Nanobody mutations against a protein adenylyltransferase

The target is a protein adenylyltransferase, or possibly one domain of it. The site spans its C-terminal helix and tail and the neighbouring strands, where hydrophobic side chains lie among lysines and glutamates.

Target sequence: MKLIYIKKLQEMLPELKKKYPIKYMGVFGSYVRGEQSPSSDLDILVEFNGSITLLGCAGLENELSDRLGIKVDLVSKTSLKPRIGKHVLSEVVEV

Starting nanobody: QVQLVESGGGLVQAGGSLRLSCAASGYTSSISATGWYRQAPGKERELVAGIFRSIDETYYADSVKGRFTISRDNAKNTVYLQMNSLKPEDTAVYYCAAKDRGTAEFSYWGQGTQVTVSS

In silico complex, binder last:
Amino acid sequence: MKLIYIKKLQEMLPELKKKYPIKYMGVFGSYVRGEQSPSSDLDILVEFNGSITLLGCAGLENELSDRLGIKVDLVSKTSLKPRIGKHVLSEVVEV
Amino acid sequence: QVQLVESGGGLVQAGGSLRLSCAASGYTSSISATGWYRQAPGKERELVAGIFRSIDETYYADSVKGRFTISRDNAKNTVYLQMNSLKPEDTAVYYCAAKDRGTAEFSYWGQGTQVTVSS
């Protein structure tokens, strides 16, 4: 179960990279730990290799949510919700 | 398959410095992140520092922030841990660990290198 979104993201990533300056994408949080509930967000760590606006970041987050059918919480240095800690490094799954 | 070999451990006086190296061989392009763990006698293994292979993000445990620096040389497939201002509490076996793209687990581990800090 926890790998299904990673596979979907791997399939989407080449097209997403045409639209957004994505350098890195990884999944972390409750979905990786197997602790998700029906209301849990899918936490995605992203880094960009160029400038992206807050609107561009929100657009990516919304597109991911729409295409995956679950709420996505996009995290990066330039996102609205920056929070990287010890548990993220130890659990993140690079797409 | 990836093999990791640590070096640089030893005995040092409190306040001193050591640099640990973690040399990776095999299919190293699959590595997404490398970390240094340590384990003191009677304690659980703890992550001390980590670095992503492809982005400039690092992590440090609170107990080592400002004293330890992790870095990488991707051309040499080597990750370093510079340890400054060493304390007796830093005494442990230090392990290099790495994980593959597409996995959550640190599944590659070195044999460990002993660091002993005397007072």
């Amino acid at each position: 179960m926890k790998l299904i979104y990673i596979k979907k993201l791997q399939e989407m990533l080449p097209e997403l990279k045409k639209k957004y300056p994505i350098k890195y994408m990884g999944v972390f949080g409750s979905y990786v730990r197997g602790e998700q509930s029906p209301s849990s967000d899918l936490d995605i760590l992203v880094e960009f290799n160029g400038s992206i606006t807050l609107l561009g970041c929100a657009g990516l987050e919304n597109e991911l949510s729409d295409r995956l059918g679950i709420k996505v919480d996009l995290v990066s240095k330039t996102s609205l919700k920056p929070r990287i800690g010890k548990h993220v490094l130890s659990e993140v799954v690079e797409v | 398959q990836v093999q990791l070999v640590e070096s640089g451990g030893g005995l040092v006086q409190a306040g001193g410095s050591l640099r640990l190296s973690c040399a990776a061989s095999g299919y190293t392009s699959s590595i997404s992140a490398t970390g240094w763990y340590r384990q003191a006698p009677g304690k659980e293994r703890e992550l001390v520092a980590g670095i992503f292979r492809s982005i400039d993000e690092t992590y440090y445990a609170d107990s080592v922030k400002g004293r330890f620096t992790i870095s990488r040389d991707n051309a040499k497939n080597t990750v370093y841990l510079q340890m400054n201002s060493l304390k007796p509490e830093d005494t442990a076996v230090y392990y290099c660990a790495a994980k593959d793209r597409g996995t959550a687990e640190f599944s590659y581990w070195g044999q460990g290198t002993q660091v002993t800090v005397s007072s």

All structures and outcomes here are computed, and none has been measured. Numbering is sequential along each chain rather than following an antibody scheme, and residues belong to the nanobody unless marked as the target's. Each mutant is built on and compared with the working design, meaning the best so far.

1. Y59G/R101D. Tyr59 in CDR2 rests on target Gly85, Lys86 and Leu89, and Arg101 in CDR3 forms a salt bridge with target Glu94. The pair is predicted to be strongly deleterious. No reliable pose emerges, plausibly because glycine gives up the ring's packing and aspartate repels the glutamate.

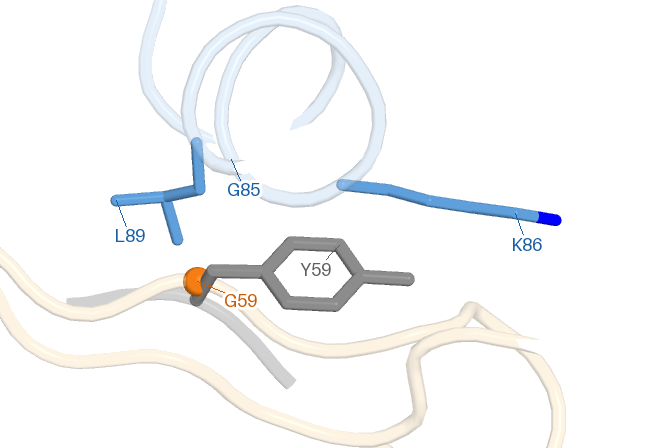
Y59G beside target Gly85, Lys86 and Leu89, with the old side chain gray, the new residue orange and target residues blue. Each close-up shows one of several predicted models, with close polar atoms joined by dashes; a bond that most other predictions lack is treated as absent in the text.

2. F52W/S54D. In CDR2, Phe52 packs against target Tyr24, Leu89 and Val92, while Ser54 grazes target Lys23, Tyr24 and Glu94. The prediction is strongly deleterious, with no dependable complex. Tryptophan may be too bulky, or aspartate unwelcome near target Glu94.

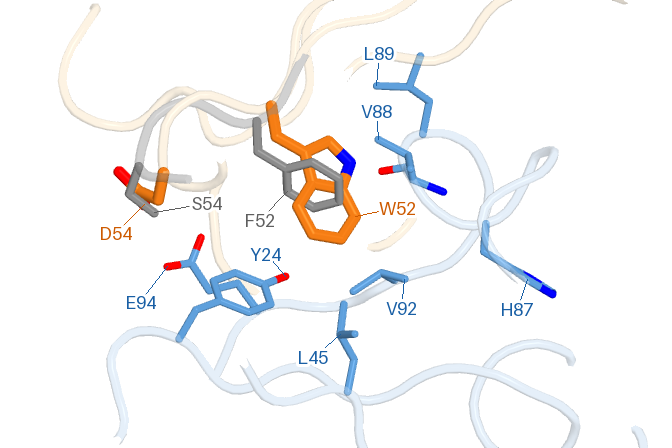
F52W/S54D with target Tyr24, Leu89, Val92 and Glu94.

3. S54D/Y59F. Ser54 lies near target Glu94, and Tyr59 covers target Gly85, Lys86 and Leu89. This mutant is predicted to be strongly deleterious and cannot be placed confidently. Suspicion falls on Asp54, shared with mutant 2, though losing the tyrosine hydroxyl could also matter.

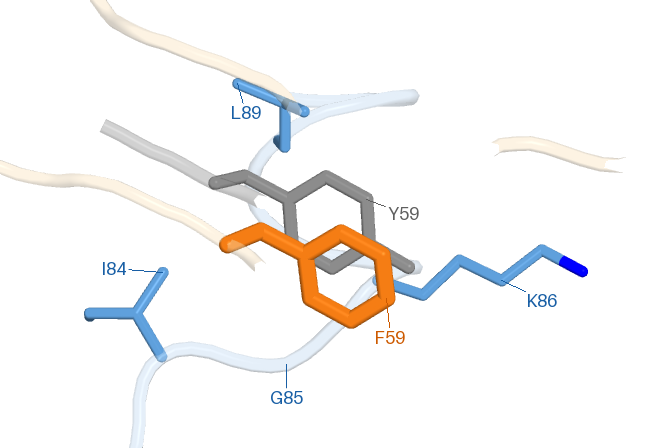
Y59F with target Ile84, Gly85, Lys86 and Leu89.

4. S29G/E57L/T103Y. Ser29 in CDR1 makes no lasting contact, and Thr103 in CDR3 brushes target Val92 and Val93. Glu57 pairs with target Lys77 but sits near the like charge of target Glu47. The combination is predicted to be beneficial and becomes the working design. Leu57 packs against target Lys81 and Ile84, Ile55 gains target Leu45 and Lys77, and framework Leu47 reaches target Leu89. Contacts at 29 and 103 are unchanged, so trading repulsion for hydrophobic packing at 57 is a likely explanation, although no mutant isolates it.

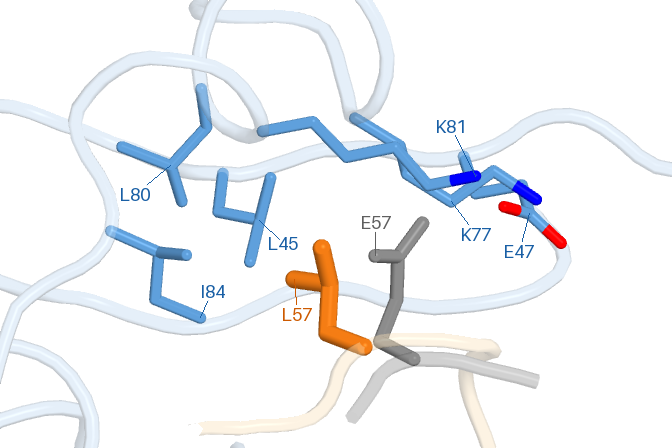
E57L with target Glu47, Lys77, Lys81 and Ile84.

5. L57V/Y103H. Leu57 leans on target Lys81 and Ile84, while Tyr103 skims target Val92 and Val93. A strongly deleterious effect is predicted, and the pose becomes uncertain. Valine may be too short to reach leucine's partners, but histidine could share the blame.

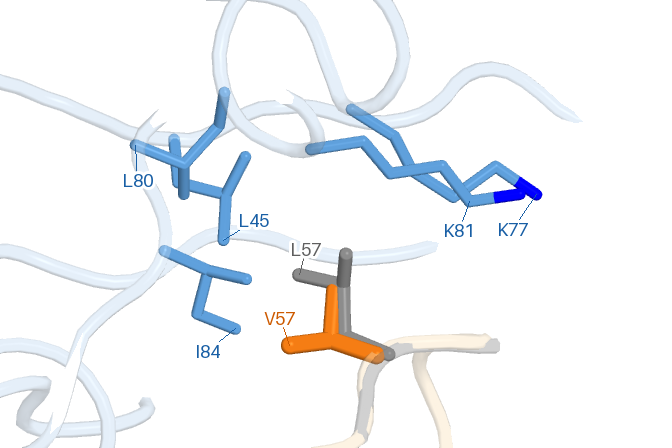
L57V laid onto the earlier pose, near target Leu80, Lys81 and Ile84.

6. G50S/K99T. Gly50 in CDR2 just reaches target Leu89, and Lys99 in CDR3 hydrogen-bonds to the backbone of target Leu89, Ser90 and Val92. Together the mutations are predicted to be strongly deleterious, leaving no trustworthy pose. Threonine probably cannot span the distance to that backbone, and serine may crowd the leucine.

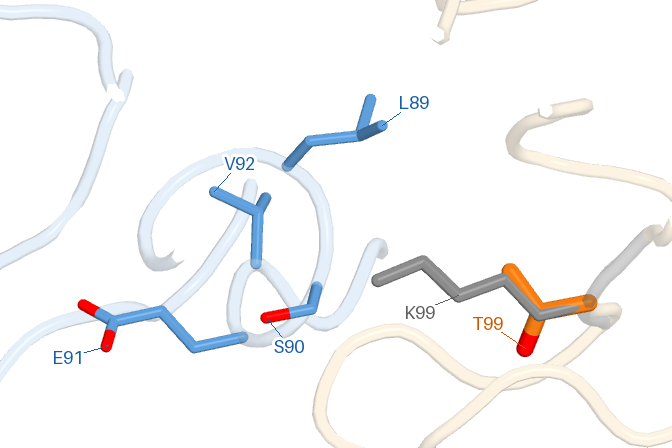
K99T laid onto the earlier pose, near target Leu89, Ser90 and Val92.

7. D56E/R101S. Asp56 in CDR2 lightly touches target Lys77 and Lys81. Arg101 lies along target Glu94 and Val95, forming a salt bridge with the former. The change is predicted to be strongly deleterious. Glu56 only grazes target Glu47 and Lys77, and Ser101 keeps just the packing on target Glu94. Reduced coverage of the tail may be responsible, as may an acid approaching target Glu47.

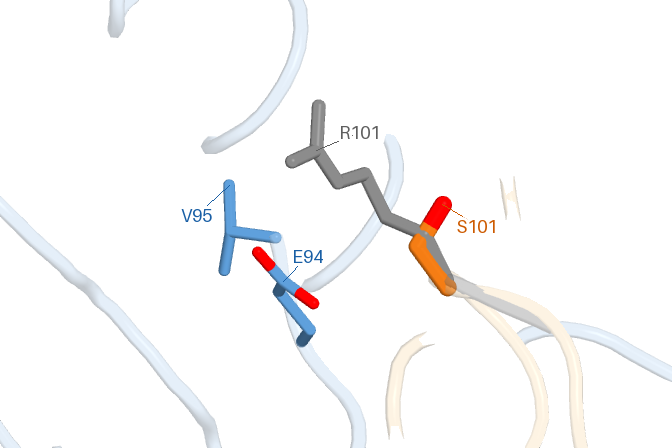
R101S with target Glu94 and Val95.

8. S54R/D56K. Both original residues make only glancing contacts, Ser54 with target Lys23, Tyr24 and Glu94, and Asp56 with target Lys77 and Lys81. Predicted to be beneficial, this mutant becomes the working design. Arg54 packs against target Tyr24 and forms a salt bridge with target Glu94, whereas Lys56 hardly meets target Lys77. Arg101 trades packing on target Val95 for a hydrogen bond to its backbone, while Leu57 loses target Lys81 and Lys99 loses target Ser90. The gain plausibly comes from arginine, which suits both an aromatic and an acidic neighbour.

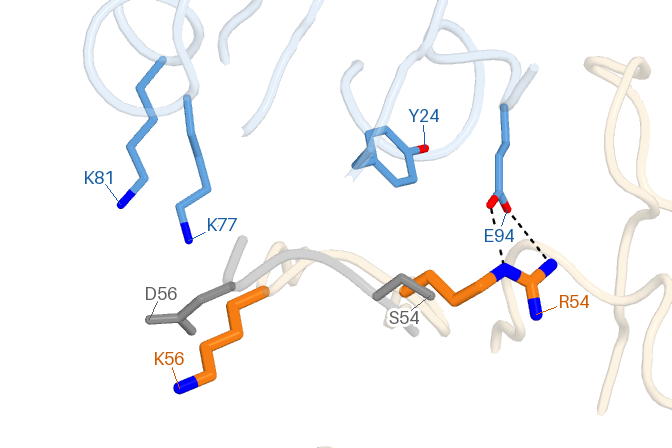
S54R/D56K with target Tyr24, Lys77, Lys81 and Glu94.

9. R101Y/G102K/A104M. In CDR3, Arg101 engages target Glu94 and Val95, Gly102 makes a backbone-to-backbone hydrogen bond with target Glu94, and Ala104 brushes target Val32, Ser90 and Val93. The predicted effect is strongly deleterious. No convincing complex forms, perhaps because the new bulk keeps the loop off the target's tail.

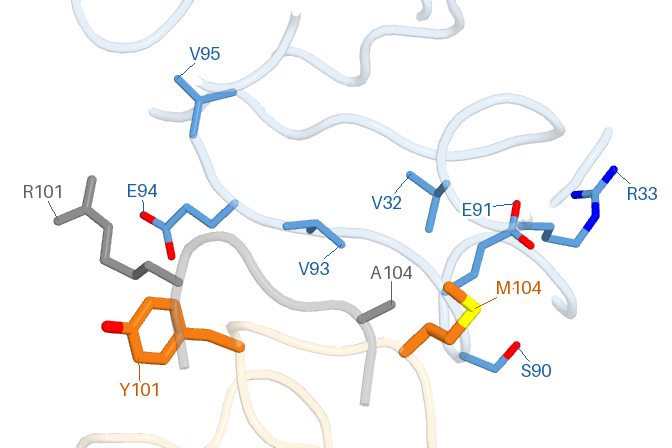
R101Y/A104M with target Val32, Ser90, Val93, Glu94 and Val95.

10. G35F/F52M. Gly35 in CDR1 scarcely contacts target Leu89, while Phe52 sits on target Val88, Leu89 and Val92. These mutations are predicted to be strongly deleterious. The nanobody adopts a different pose, with Phe35 on target Leu54 and Leu55, and Met52 on target Leu54 and Cys57. The move suggests that the reshaped surface fits the original patch poorly.

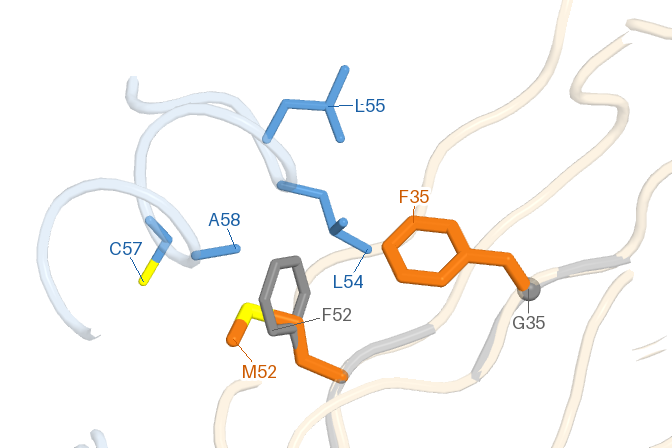
G35F/F52M with the old binder laid onto the new pose, near target Leu54, Leu55 and Cys57.

11. R54N/K99T. Arg54 engages target Tyr24 and Glu94, and Lys99 bonds to the backbone of target Leu89 and Val92. The prediction is strongly deleterious, without a reliable pose. Short, uncharged replacements presumably cannot maintain these interactions, which fits the earlier result involving K99T.

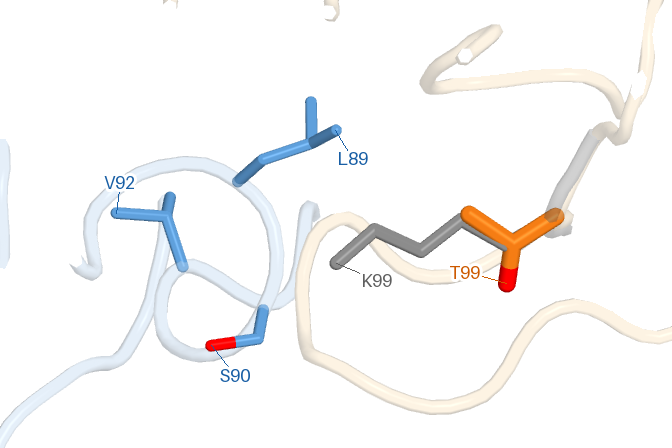
K99T overlaid on the earlier pose, beside target Leu89, Ser90 and Val92.

12. A33P/G50N. Ala33 in CDR1 and Gly50 both border target Leu89. Replacing them is predicted to be strongly deleterious, and the nanobody's placement becomes uncertain. Proline may distort CDR1, or position 50 may lack room for a side chain, as mutant 6 also suggests.

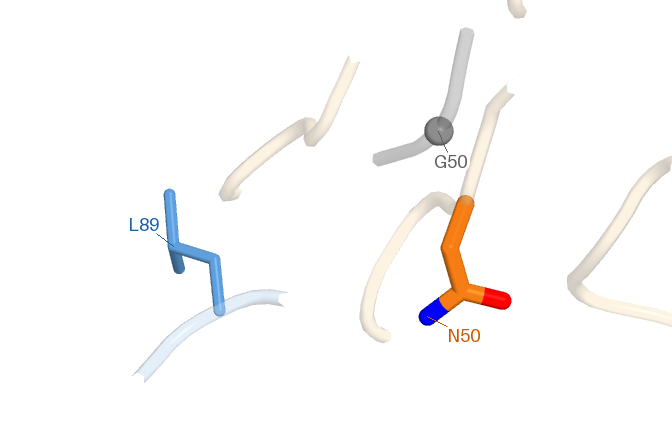
G50N with target Leu89.

13. G35F/F52L. Gly35 lies at the edge of target Leu89, and Phe52 covers target Val88, Leu89 and Val92. This pair is predicted to be deleterious. Phe35 packs against target Leu89 and Ser90, but Leu52 retains only target Leu89. Neighbours rearrange: Arg54 shifts its packing from target Tyr24 to target Glu94, Ile55 moves from target Leu45 to target Lys23, and Leu57 replaces Leu47 on target Leu89. A ring at 35 apparently does not substitute for one at 52.

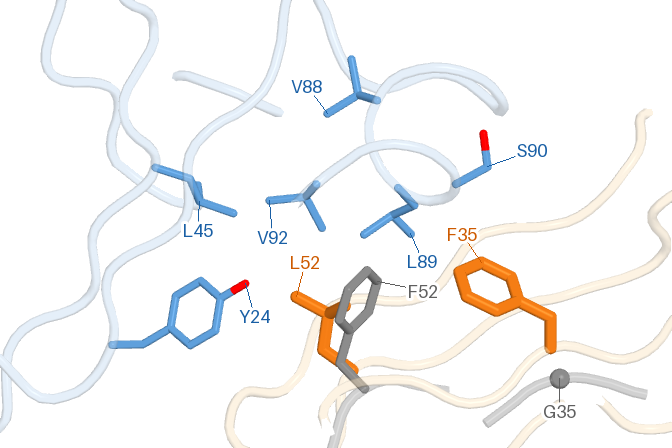
G35F/F52L with target Val88, Leu89, Ser90 and Val92.

14. A33S/G102D/Y103A. Ala33 grazes target Leu89, Gly102 bonds to the backbone of target Glu94, and Tyr103 brushes target Val93. A deleterious effect is predicted. Ser33 packs against target Leu89 and bonds to its backbone, while Lys99 loses its own bond there. Asp102 and Ala103 make only faint contacts. Arg101 takes over the backbone bond to target Glu94 but releases target Val95, suggesting that a side chain at 102 shifts the loop unfavorably.

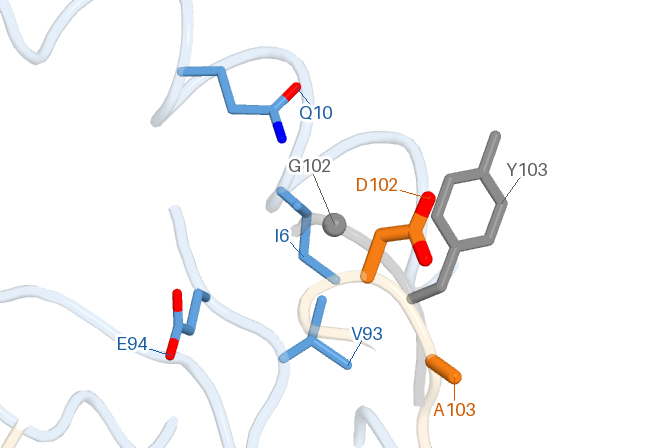
G102D/Y103A with target Val93 and Glu94.

15. L57I/G102A/Y103T. Leu57 now rests on target Lys77 and Leu80, Gly102 pairs with the backbone of target Glu94, and Tyr103 skims target Val93. The mutant is predicted to be deleterious. Ile57 packs against target Leu45, Lys77 and Lys81, and Thr103 stays peripheral. Ala102 lacks glycine's backbone bond, and the bonds from Lys99 to target Leu89 and Arg101 to target Val95 also disappear. Added packing elsewhere seems not to compensate, again pointing to a need for glycine at 102.

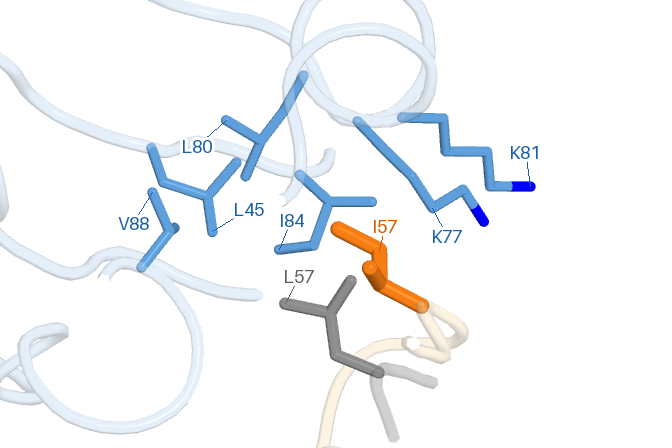
L57I with target Leu45, Lys77, Leu80 and Lys81.

16. K56P/L57E. Lys56 just reaches target Lys77, while Leu57 packs against target Lys77 and Leu80. The outcome is predicted to be strongly deleterious. Both new residues make only marginal contacts, Arg54 comes off target Tyr24, and Ile55 leaves target Leu45 and Lys77. Charge at 57, proline's backbone constraint or both probably loosen CDR2.

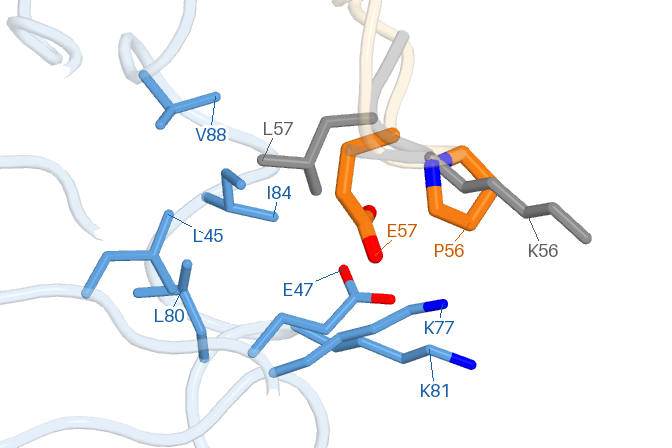
K56P/L57E with target Glu47, Lys77, Leu80 and Lys81.

17. K56D/R101I. Lys56 grazes target Lys77, and Arg101 has a salt bridge to target Glu94 and a hydrogen bond to the backbone of target Val95. The pair is predicted to be beneficial and is carried into the working design. The restored Asp56 hydrogen-bonds through its backbone to target Lys77, and Ile101 packs against target Glu94 and Val95. An acid may suit the nearby lysine better, and packing may suffice at 101 now that Arg54 pairs with target Glu94.

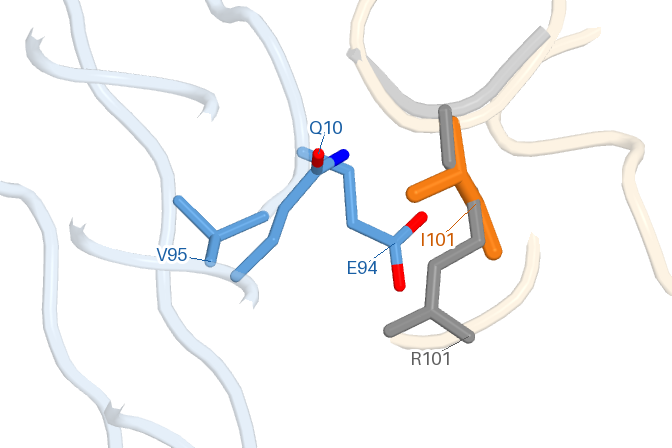
R101I with target Gln10, Glu94 and Val95.

18. I101K/A104I. Ile101 lies against target Glu94 and Val95, while Ala104 lightly touches target Met1, Val32, Ser90 and Val93. The prediction is deleterious. Ile104 gains packing on target Val32, but Lys101 contacts only target Glu94, without a salt bridge, and Leu57 loses target Val88. The lost packing seems to outweigh the new contact.

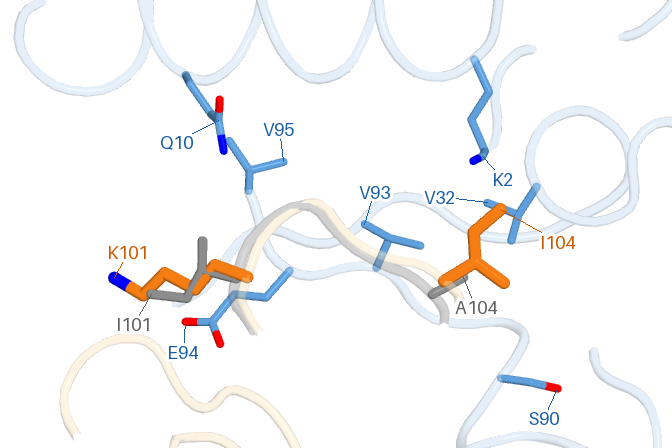
I101K/A104I with target Val32, Glu94 and Val95.

The best design overall is mutant 17, which differs from the start by S29G/S54R/E57L/R101I/T103Y. Together these mutations are predicted to be strongly beneficial, and the interface is modelled with confidence.

Final nanobody: QVQLVESGGGLVQAGGSLRLSCAASGYTGSISATGWYRQAPGKERELVAGIFRRIDLTYYADSVKGRFTISRDNAKNTVYLQMNSLKPEDTAVYYCAAKDIGYAEFSYWGQGTQVTVSS

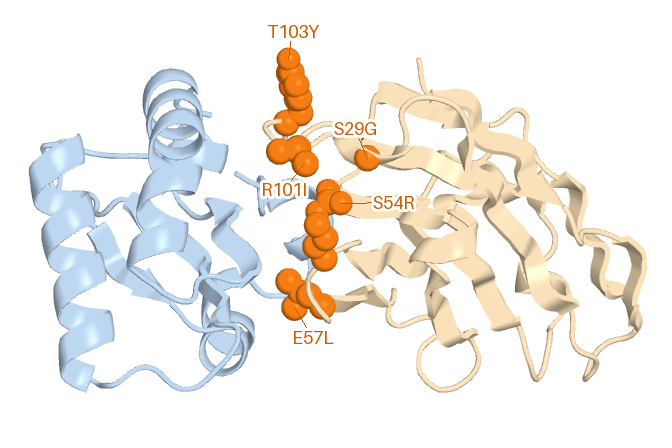
The final complex, with the target pale blue, the nanobody pale orange and side chains that differ from the start as orange spheres.

The predictions favor a hydrophobic center around target Val88 and Leu89, built from Phe52, Leu57, Tyr59, Phe106 and framework Leu47, with Ile55 extending onto target Tyr24 and Leu45. Beside it they favor a long, positive side chain at 54 that reaches both target Tyr24 and target Glu94. Along the target's C-terminal stretch, they favor Lys99 and Gly102 for hydrogen bonds to the backbone, and isoleucine at 101 to cover target Glu94 and Val95.

Because mutations always come in combination, advice on single positions remains an inference. With that caveat, the predictions argue against acids at 54, 57 and 101, shorter side chains at 57 and 99, replacement of Phe52 or Tyr59, and added bulk at Gly35, Gly50 or Gly102.